# An antibody Fv against a bacterial TfoX N-terminal domain-containing protein

The starting design is an antibody Fv whose heavy chain (HC) and light chain (LC) sit around a surface loop of the target, a bacterial TfoX N-terminal domain-containing protein. All structures and binding outcomes here are computed predictions, not measurements.

Target: MPYDEQLARRVRPLMALRRGFSEKKMFGGVAYFLDGNLCVGVSKDSLIVRVGLDAYEAALREPHVTTFGPVKRVMRGWVLVCPGGLEQLGSIRSWVERGVEFVETLPPK

Starting design: VH: QVQLQQSGPRLVRPSQTLSLTCAISGDSITNSKVDWSWIRQSPSRGLEWLGRTYYKDRWKNYYAVSVKSRITVNPDTSRNQFTLQLNSVTPEDTALYYCARAESRTSYPTEFAYWGQGTLVTVSS VL: QSALTQPASVSGSPGQSITISCTGTSSDPGIMNYVSWYQQHPDKAPKVLLYDATKRASGVSSRFSGSKSGNTASLTISGLQAEDQADYHCSSPAEGNQHVFGGGTKLTVL

Predicted complex (target, then binder):
Amino acid sequence: MPYDEQLARRVRPLMALRRGFSEKKMFGGVAYFLDGNLCVGVSKDSLIVRVGLDAYEAALREPHVTTFGPVKRVMRGWVLVCPGGLEQLGSIRSWVERGVEFVETLPPK
Amino acid sequence: QVQLQQSGPRLVRPSQTLSLTCAISGDSITNSKVDWSWIRQSPSRGLEWLGRTYYKDRWKNYYAVSVKSRITVNPDTSRNQFTLQLNSVTPEDTALYYCARAESRTSYPTEFAYWGQGTLVTVSS
Amino acid sequence: QSALTQPASVSGSPGQSITISCTGTSSDPGIMNYVSWYQQHPDKAPKVLLYDATKRASGVSSRFSGSKSGNTASLTISGLQAEDQADYHCSSPAEGNQHVFGGGTKLTVL
């Protein structure tokens, strides 16, 4: 399954020099990790963001944000930001920073 | 005031293991906002970062590609210190060795604001 | 190996301004956002001057300033003084959980 490589080229520079960074092909796209914790990723045309449980319900109420994962196995604390939520200048950076803020609270794996 | 005090032997034979210790005062080795690194300096290679350890509930280590197969950085929380072990040394490992604390700003390990006094290690038969 | 290139030496006279460059590879233009600069006098450990390309470390004179453009970070020393004669190094985090230093620049004050 192809994923939006242009989106990935915009996301990866926001992650690649952070300590503990690694990347892996996953979810039919690419996932970016900090110390073994998945932080953000690109699946098809959308951005996966790990916002954590405390921020989850608020993030889902934002426009263009949906659940991540199959219907029977929705991953709570994870959101999918659809293309409409990535259109404004700085939106991708803002979402990446929200994922980083949460993942930085986690122990390394 | 944060201070880094180095100790260890100044002469090591080829094929042996170079071991150095960095004792920390004025900060905890478990400070999650910093990384603890070893850096060396030689006339031919300049400053060369060797590796780091840092603590976030568990220890993580990352090493320079050039020495990755030979290096271990070991934290010791009970003594508030960390060590460098570099195996199978050759004369090309002769250098002035420093320990240093790097600031980790928004997960970027950036500036080395605190340095040890330096230990000149000679690898010679 | 070295992903950051510095000139081997620069010189200037007291009172002048001088600039030392630190150039990365073209594949990583964002690397310049995280450049740090160090001053090193003989037989001393390096002392941090700047971080994040442009921000001065605590206690560092405003005569030291930093900039970046494209794939090059620059350290500028204004009002050059005799005690500025030293080696200057740049550094940055790099991909693969690495950290790299430039080759160093010897500043001579004439």
């Amino acid at each position: 399954m192809p994923y939006d490589e242009q989106l990935a080229r915009r996301v990866r520079p926001l992650m690649a020099l952070r300590r503990g960074f690694s990347e892996k092909k996953m979810f039919g796209g690419v996932a970016y990790f900090l110390d073994g914790n998945l932080c953000v990723g690109v699946s098809k045309d959308s951005l996966i963001v790990r916002v954590g449980l405390d921020a989850y319900e608020a993030a889902l109420r934002e426009p263009h944000v949906t659940t991540f994962g199959p219907v029977k196995r929705v991953m709570r604390g994870w959101v999918l930001v659809c293309p409409g939520g990535l259109e404004q200048l700085g939106s991708i950076r803002s979402w990446v920073e929200r994922g980083v803020e949460f993942v930085e609270t986690l122990p390394p794996k | 005031q944060v201070q880094l005090q180095q100790s260890g032997p100044r002469l090591v034979r080829p094929s042996q293991t170079l071991s150095l210790t960095c004792a920390i005062s004025g900060d905890s080795i478990t400070n999650s906002k910093v990384d603890w690194s070893w850096i060396r300096q030689s006339p031919s290679r300049g400053l060369e970062w060797l590796g780091r350890t840092y603590y976030k509930d568990r220890w993580k280590n990352y090493y320079a590609v050039s020495v990755k197969s030979r290096i271990t950085v070991n934290p010791d929380t009970s003594r508030n210190q960390f060590t460098l072990q570099l195996n199978s040394v050759t004369p090309e490992d002769t250098a002035l060795y420093y320990c240093a604390r790097a600031e980790s700003r928004t997960s970027y390990p950036t500036e080395f604001a605190y340095w040890g006094q330096g230990t000149l290690v000679t690898v010679s038969s | 190996q070295s992903a950051l290139t510095q000139p081997a030496s620069v010189s200037g006279s007291p009172g002048q301004s001088i600039t030392i460059s630190c150039t990365g590879t073209s594949s990583d233009p964002g690397i310049m956002n995280y450049v740090s600069w160090y001053q090193q006098h003989p037989d001393k450990a390096p002392k941090v001057l700047l971080y994040d390309a442009t921000k001065r470390a605590s206690g560092v004179s405003s005569r030291f300033s930093g900039s970046k453009s494209g794939n090059t970070a620059s350290l500028t020393i204004s009002g050059l003084q005799a005690e500025d004669q030293a080696d200057y190094h740049c550094s940055s985090p790099a991909e693969g959980n690495q950290h790299v230093f430039g080759g160093g620049t010897k500043l001579t004050v004439l």

Numbering is sequential along each chain, and residues without an HC or LC label belong to the target. Arg19 lies among HC loops, forming a salt bridge with HC Asp35, while HC Tyr108 rests against Leu17 and Arg18. The LC reaches from Arg12 to Phe21. Each mutant is made from, and compared with, the best design so far, called the reference.

## Around the Leu17 to Phe21 loop

The first mutant combines HC Ser107Gly with LC Met32Val. The serine hydrogen-bonds to Arg18, touches Glu104 and pairs backbones with Arg19; the methionine has no lasting target contact. The mutant is predicted to associate about as readily as the reference, which stays. Glycine keeps only the backbone bond, while HC Lys56 gains a salt bridge to Asp35 that may compensate.

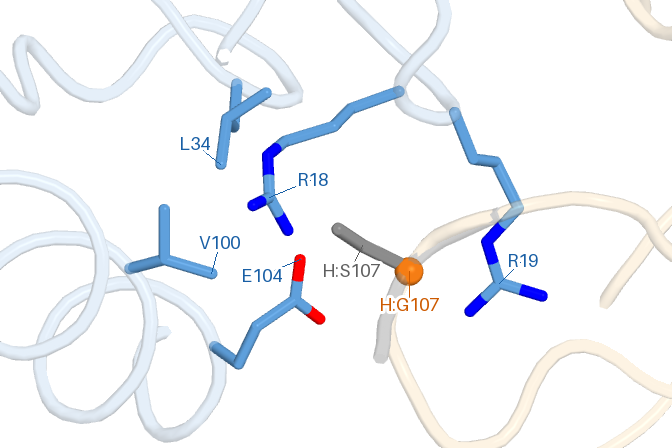
HC Ser107Gly near Arg18, Arg19 and Glu104, with the old side chain gray, the new one orange and target residues blue. Throughout, dashed lines are the polar contacts of just the one model drawn; only those that persist from model to model count as bonds in the text.

LC Tyr34Ala removes a ring that lies against Leu17. This mutant is expected to bind about as well as the reference and is not retained. The Leu17 contact disappears, as does that of HC Tyr62 with Gly20, suggesting that neither contributes much here.

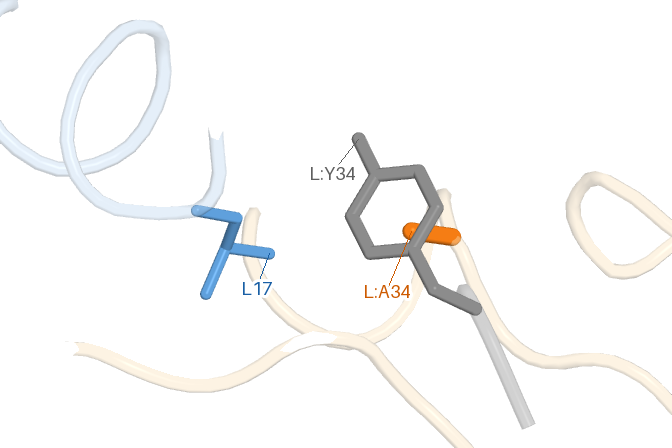
LC Tyr34Ala beside Leu17.

LC Pro93Met replaces a proline that grazes Leu17. Predicted affinity is compromised. The mutant cannot be placed reliably, so no contacts explain the loss, though proline may help shape the third LC loop.

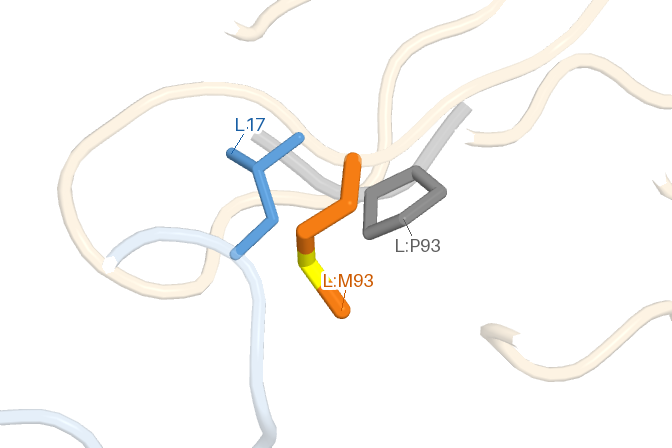
LC Pro93Met beside Leu17, overlaid on the reference pose.

HC Lys60Tyr and HC Tyr108Trp alter a lysine touching Pro108 and the tyrosine against Leu17 and Arg18. Relative to the reference, the pair lowers predicted affinity. The binding geometry is uncertain, and this mutant alone cannot separate the two effects.

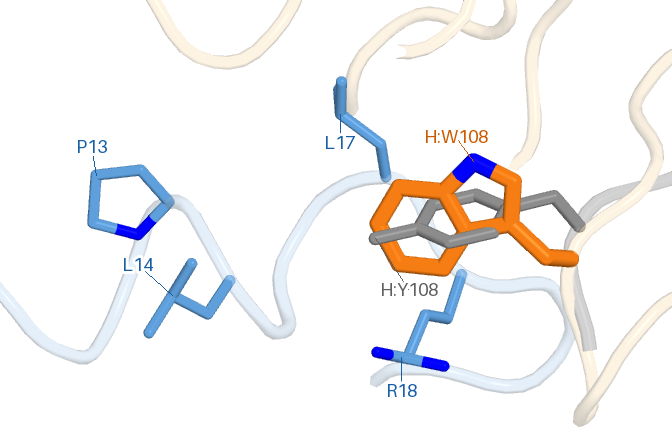
HC Tyr108Trp near Pro13, Leu14, Leu17 and Arg18.

LC Gly30Phe comes with LC Glu95Trp. The glycine scarcely reaches Leu17, while the glutamate forms a salt bridge with Arg12 and touches Ala16. The mutant is predicted to associate far less readily than the reference. No dependable structure emerges; the lost charge pair and the added bulk are both plausible causes.

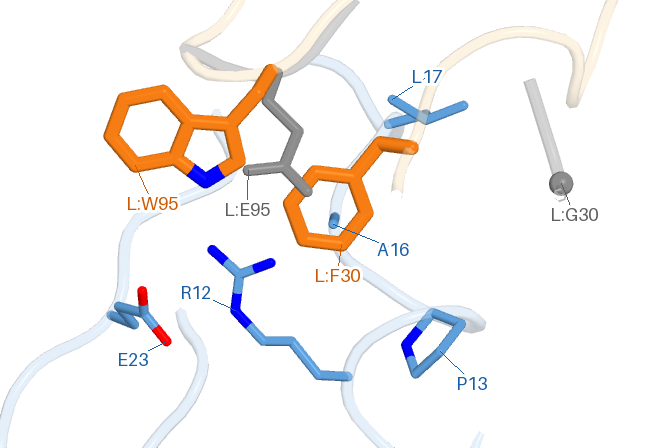
LC Glu95Trp and LC Gly30Phe near Arg12, Ala16 and Leu17, overlaid on the reference pose.

HC Ser104Ala and HC Thr106Ile replace a serine hydrogen-bonded to Arg19 and a threonine whose backbone bonds to Arg18. Binding is expected to roughly match the reference, which stands. Alanine now rests against Arg19, while isoleucine keeps the backbone bond and reaches Val100. The new packing may offset the lost hydrogen bond.

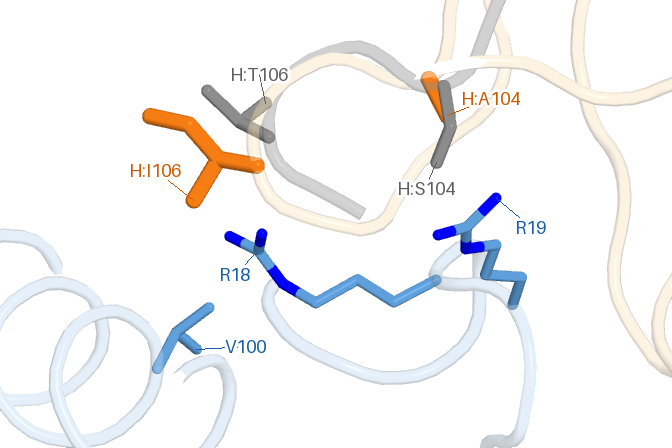
HC Thr106Ile and HC Ser104Ala with Arg18, Arg19 and Val100.

HC Tyr54Lys is paired with LC Asn97Trp. The tyrosine flanks Arg19 and hydrogen-bonds to Asp35; the asparagine bonds to the backbone of Gly20 and Phe21. Predicted affinity is severely compromised, and the complex cannot be modelled with confidence. Lysine might repel Arg19, and tryptophan probably cannot reproduce the small amide's bonds.

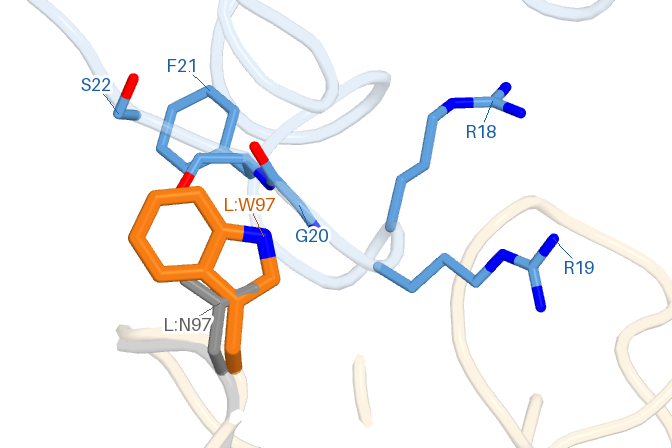
LC Asn97Trp near Gly20 and Phe21, overlaid on the reference pose.

HC Tyr108Trp next appears alone, enlarging the ring against Leu17 and Arg18. With the reference as baseline, it lowers computed affinity. There are no trustworthy new contacts to inspect, but the indole may be too broad, or the tyrosine hydroxyl may matter.

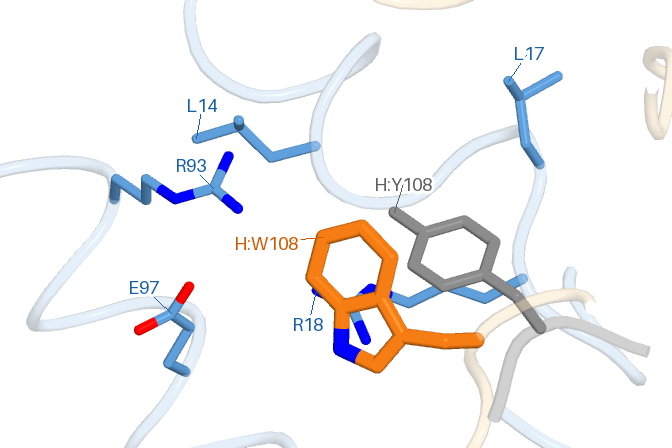
HC Tyr108Trp among Leu14, Leu17, Arg18 and Arg93.

HC Thr106Tyr, at the residue whose backbone bonds to Arg18, then joins HC Tyr108Trp. This mutant is predicted to associate less readily than the reference. Its placement is again uncertain, and the tryptophan could by itself account for the decline.

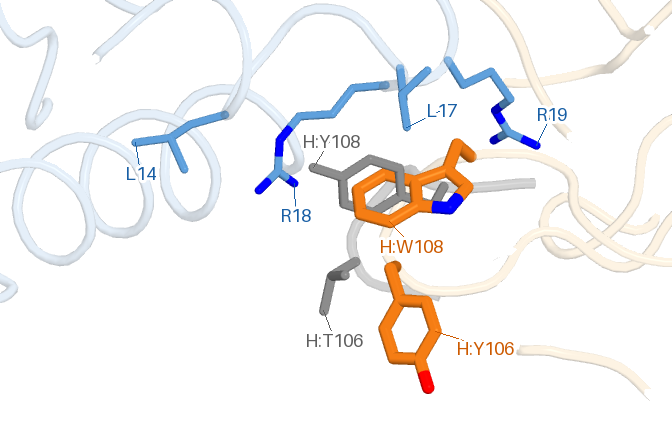
HC Tyr108Trp and HC Thr106Tyr near Leu17, Arg18 and Arg19.

## Arg19 and the neighbouring acidic patch

HC Ser104Val exchanges the serine hydrogen-bonded to Arg19 for a branched, nonpolar residue. The mutant is expected to bind far more avidly and becomes the reference. Valine packs against Arg19, the HC Val34 backbone gains a hydrogen bond to that arginine, and HC Lys56 gains a salt bridge to Asp35. Arginine offers a hydrocarbon stem and a flat face as well as charge, and valine probably supports it more snugly than serine or alanine can.

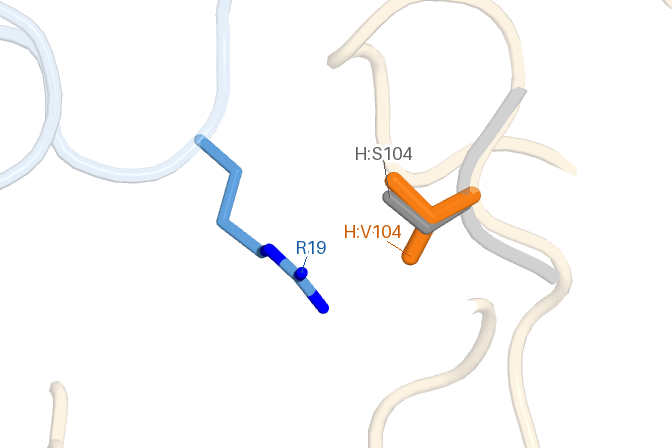
HC Ser104Val beside Arg19.

HC Lys56Phe replaces the lysine that now bridges Asp35 and Glu104 and lies along Pro108. Predicted affinity falls sharply. Phenylalanine touches Leu106 and Pro108, but nonpolar contact apparently cannot stand in for a positive charge between these acids.

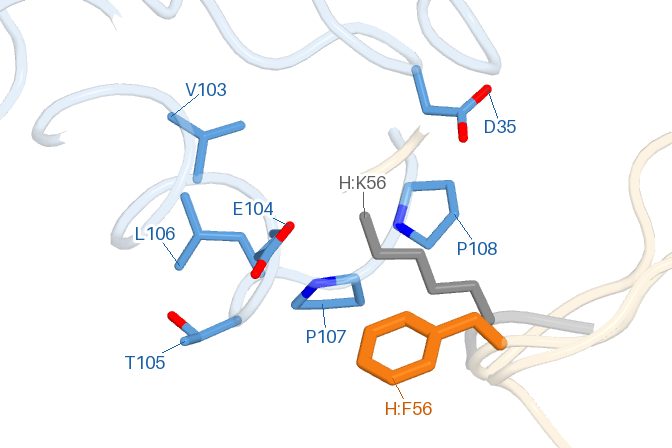
HC Lys56Phe with Asp35, Glu104, Leu106 and Pro108.

HC Ser107Arg accompanies HC Tyr108Leu. The serine touches Arg18 and Glu104; the tyrosine, besides its packing, now hydrogen-bonds to Arg18 and the Leu14 backbone. Against the reference, the pair greatly lowers computed affinity. The new arginine forms salt bridges with Asp35 and Glu104, but HC Lys56 loses its bridge to Asp35. Leucine keeps the tyrosine's packing partners without its hydrogen bonds. Competition for the acids, the missing bonds, or both may be responsible.

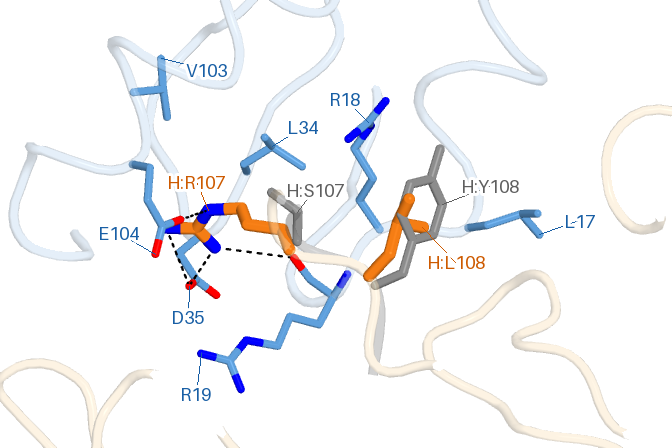
HC Ser107Arg and HC Tyr108Leu near Leu17, Arg18, Asp35 and Glu104.

HC Ala102Leu changes a residue with no persistent target contact, and HC Thr106Ser trims the one bonded through its backbone to Arg18. The mutant is predicted to associate more readily and becomes the reference. Leucine stays clear of the target, serine keeps the backbone bond, and HC Val34 loses its bond to Arg19. These contacts do not explain the gain.

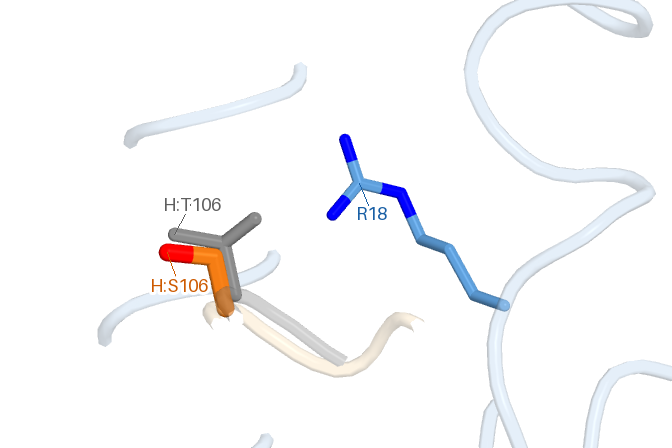
HC Thr106Ser beside Arg18.

HC Val104Asp and LC Pro93Gln put polar groups in place of residues packed against Arg19 and Leu17, respectively. The mutant is expected to bind far less avidly than the reference. Both contacts persist, aspartate adds a salt bridge to Arg19, and the LC gains polar links to Arg18 and Arg93. However, HC Tyr54, HC Asp57 and HC Tyr62 all lose packing. Burying another acid near HC Asp35 may be costly, or losing the proline may again unsettle its loop.

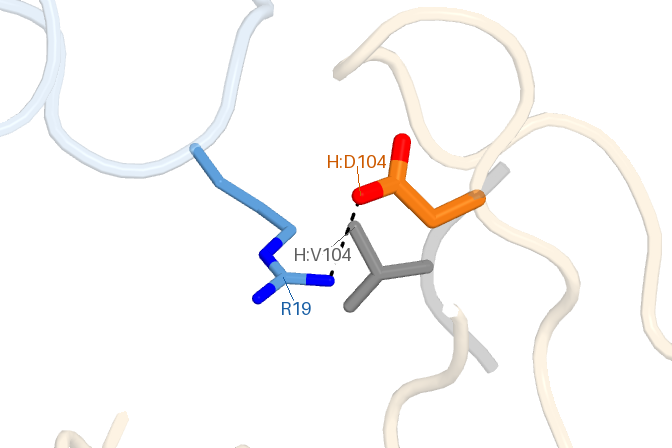
HC Val104Asp beside Arg19.

## The rim, from Arg93 to Pro107

LC Gly30Glu and LC Ile31Arg replace a glycine that brushes Leu17 and an isoleucine that rests on it. Predicted affinity improves, and this mutant becomes the reference. Glutamate lies against Pro13 and Leu14 and forms a salt bridge with Arg93, while arginine preserves the Leu17 contact. Reaching the helices plausibly helps, although neither substitution is tested alone.

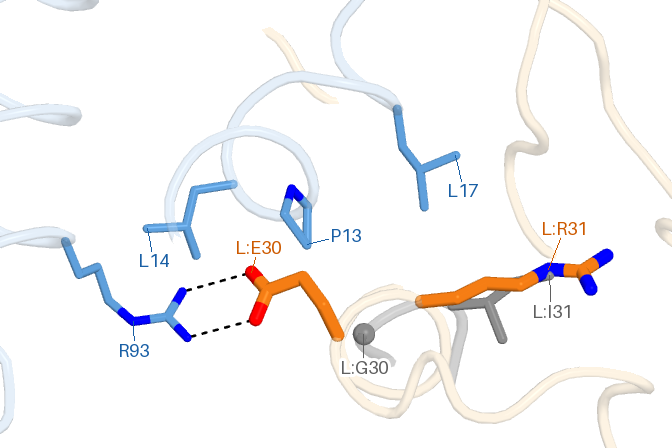
LC Gly30Glu and LC Ile31Arg with Pro13, Leu14, Leu17 and Arg93.

HC Asp57Ser shortens a residue touching Pro107, and HC Ser107Leu replaces the serine hydrogen-bonded to Arg18. Together they leave computed affinity near baseline, so the reference is unchanged. The new serine only skims Pro107 and Pro108, while leucine meets Leu34 and Glu104. HC Lys56 trades its Asp35 bridge for bonds to the target backbone and sits close to the like-charged Arg19. Gains and losses seem to cancel.

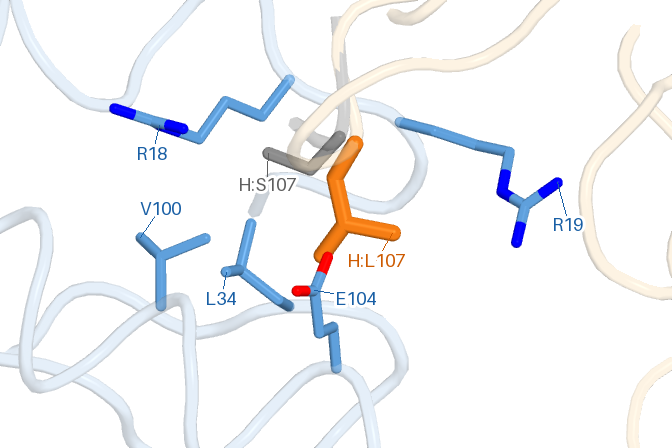
HC Ser107Leu near Arg18, Arg19, Leu34 and Glu104.

HC Ser107Gly and LC Glu30Gly remove the serine against Arg18 and Glu104 and the glutamate paired with Arg93. The mutant is predicted to associate less readily than the reference. At these positions only the HC backbone bond to Arg19 survives. Since HC Ser107Gly is tolerated in an earlier pairing, the missing glutamate is the likelier cause.

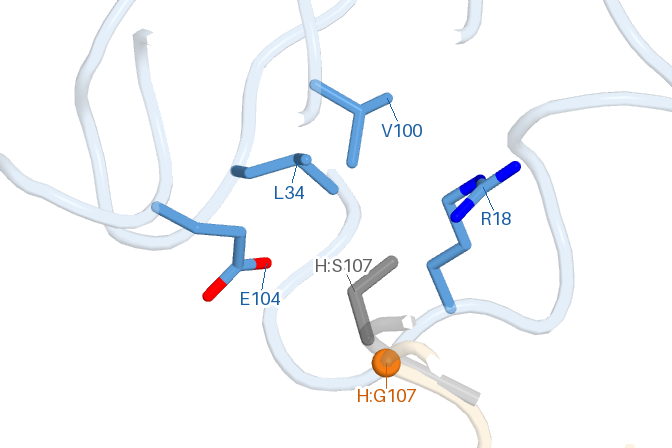
HC Ser107Gly near Arg18, Leu34, Val100 and Glu104.

## The whole interface

The best design carries HC Ala102Leu, HC Ser104Val, HC Thr106Ser, LC Gly30Glu and LC Ile31Arg. Its interface is modelled with confidence, and it is predicted to bind far better than the starting design.

Final design: VH: QVQLQQSGPRLVRPSQTLSLTCAISGDSITNSKVDWSWIRQSPSRGLEWLGRTYYKDRWKNYYAVSVKSRITVNPDTSRNQFTLQLNSVTPEDTALYYCARLEVRSSYPTEFAYWGQGTLVTVSS VL: QSALTQPASVSGSPGQSITISCTGTSSDPERMNYVSWYQQHPDKAPKVLLYDATKRASGVSSRFSGSKSGNTASLTISGLQAEDQADYHCSSPAEGNQHVFGGGTKLTVL

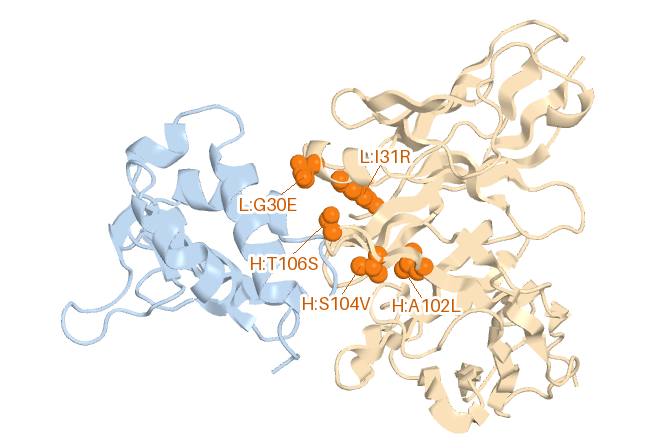
The final complex, with the target pale blue, the binder pale orange and side chains that differ from the start as orange spheres.

The predictions favor a binder that encloses Arg19, with charge from HC Asp35 and packing from HC Tyr54, HC Pro109 and a compact nonpolar residue, best valine, at HC position 104. They also favor HC Lys56 between Asp35 and Glu104, HC Tyr108 across Leu17 and Arg18, and LC Pro93 beside Leu17. Paired substitutions lend less direct support to LC Glu30 facing Arg93, LC Glu95 facing Arg12, and LC Asn97 along the target backbone. LC position 34 tolerates alanine, and HC position 107 appears to accept glycine or leucine.

The predictions disfavor tryptophan at HC position 108, phenylalanine at HC position 56 and replacement of LC Pro93. Aspartate at HC position 104 and arginine at HC position 107 also warrant caution: both form new salt bridges, yet both occur in mutants that give up existing contacts and have much lower predicted affinity.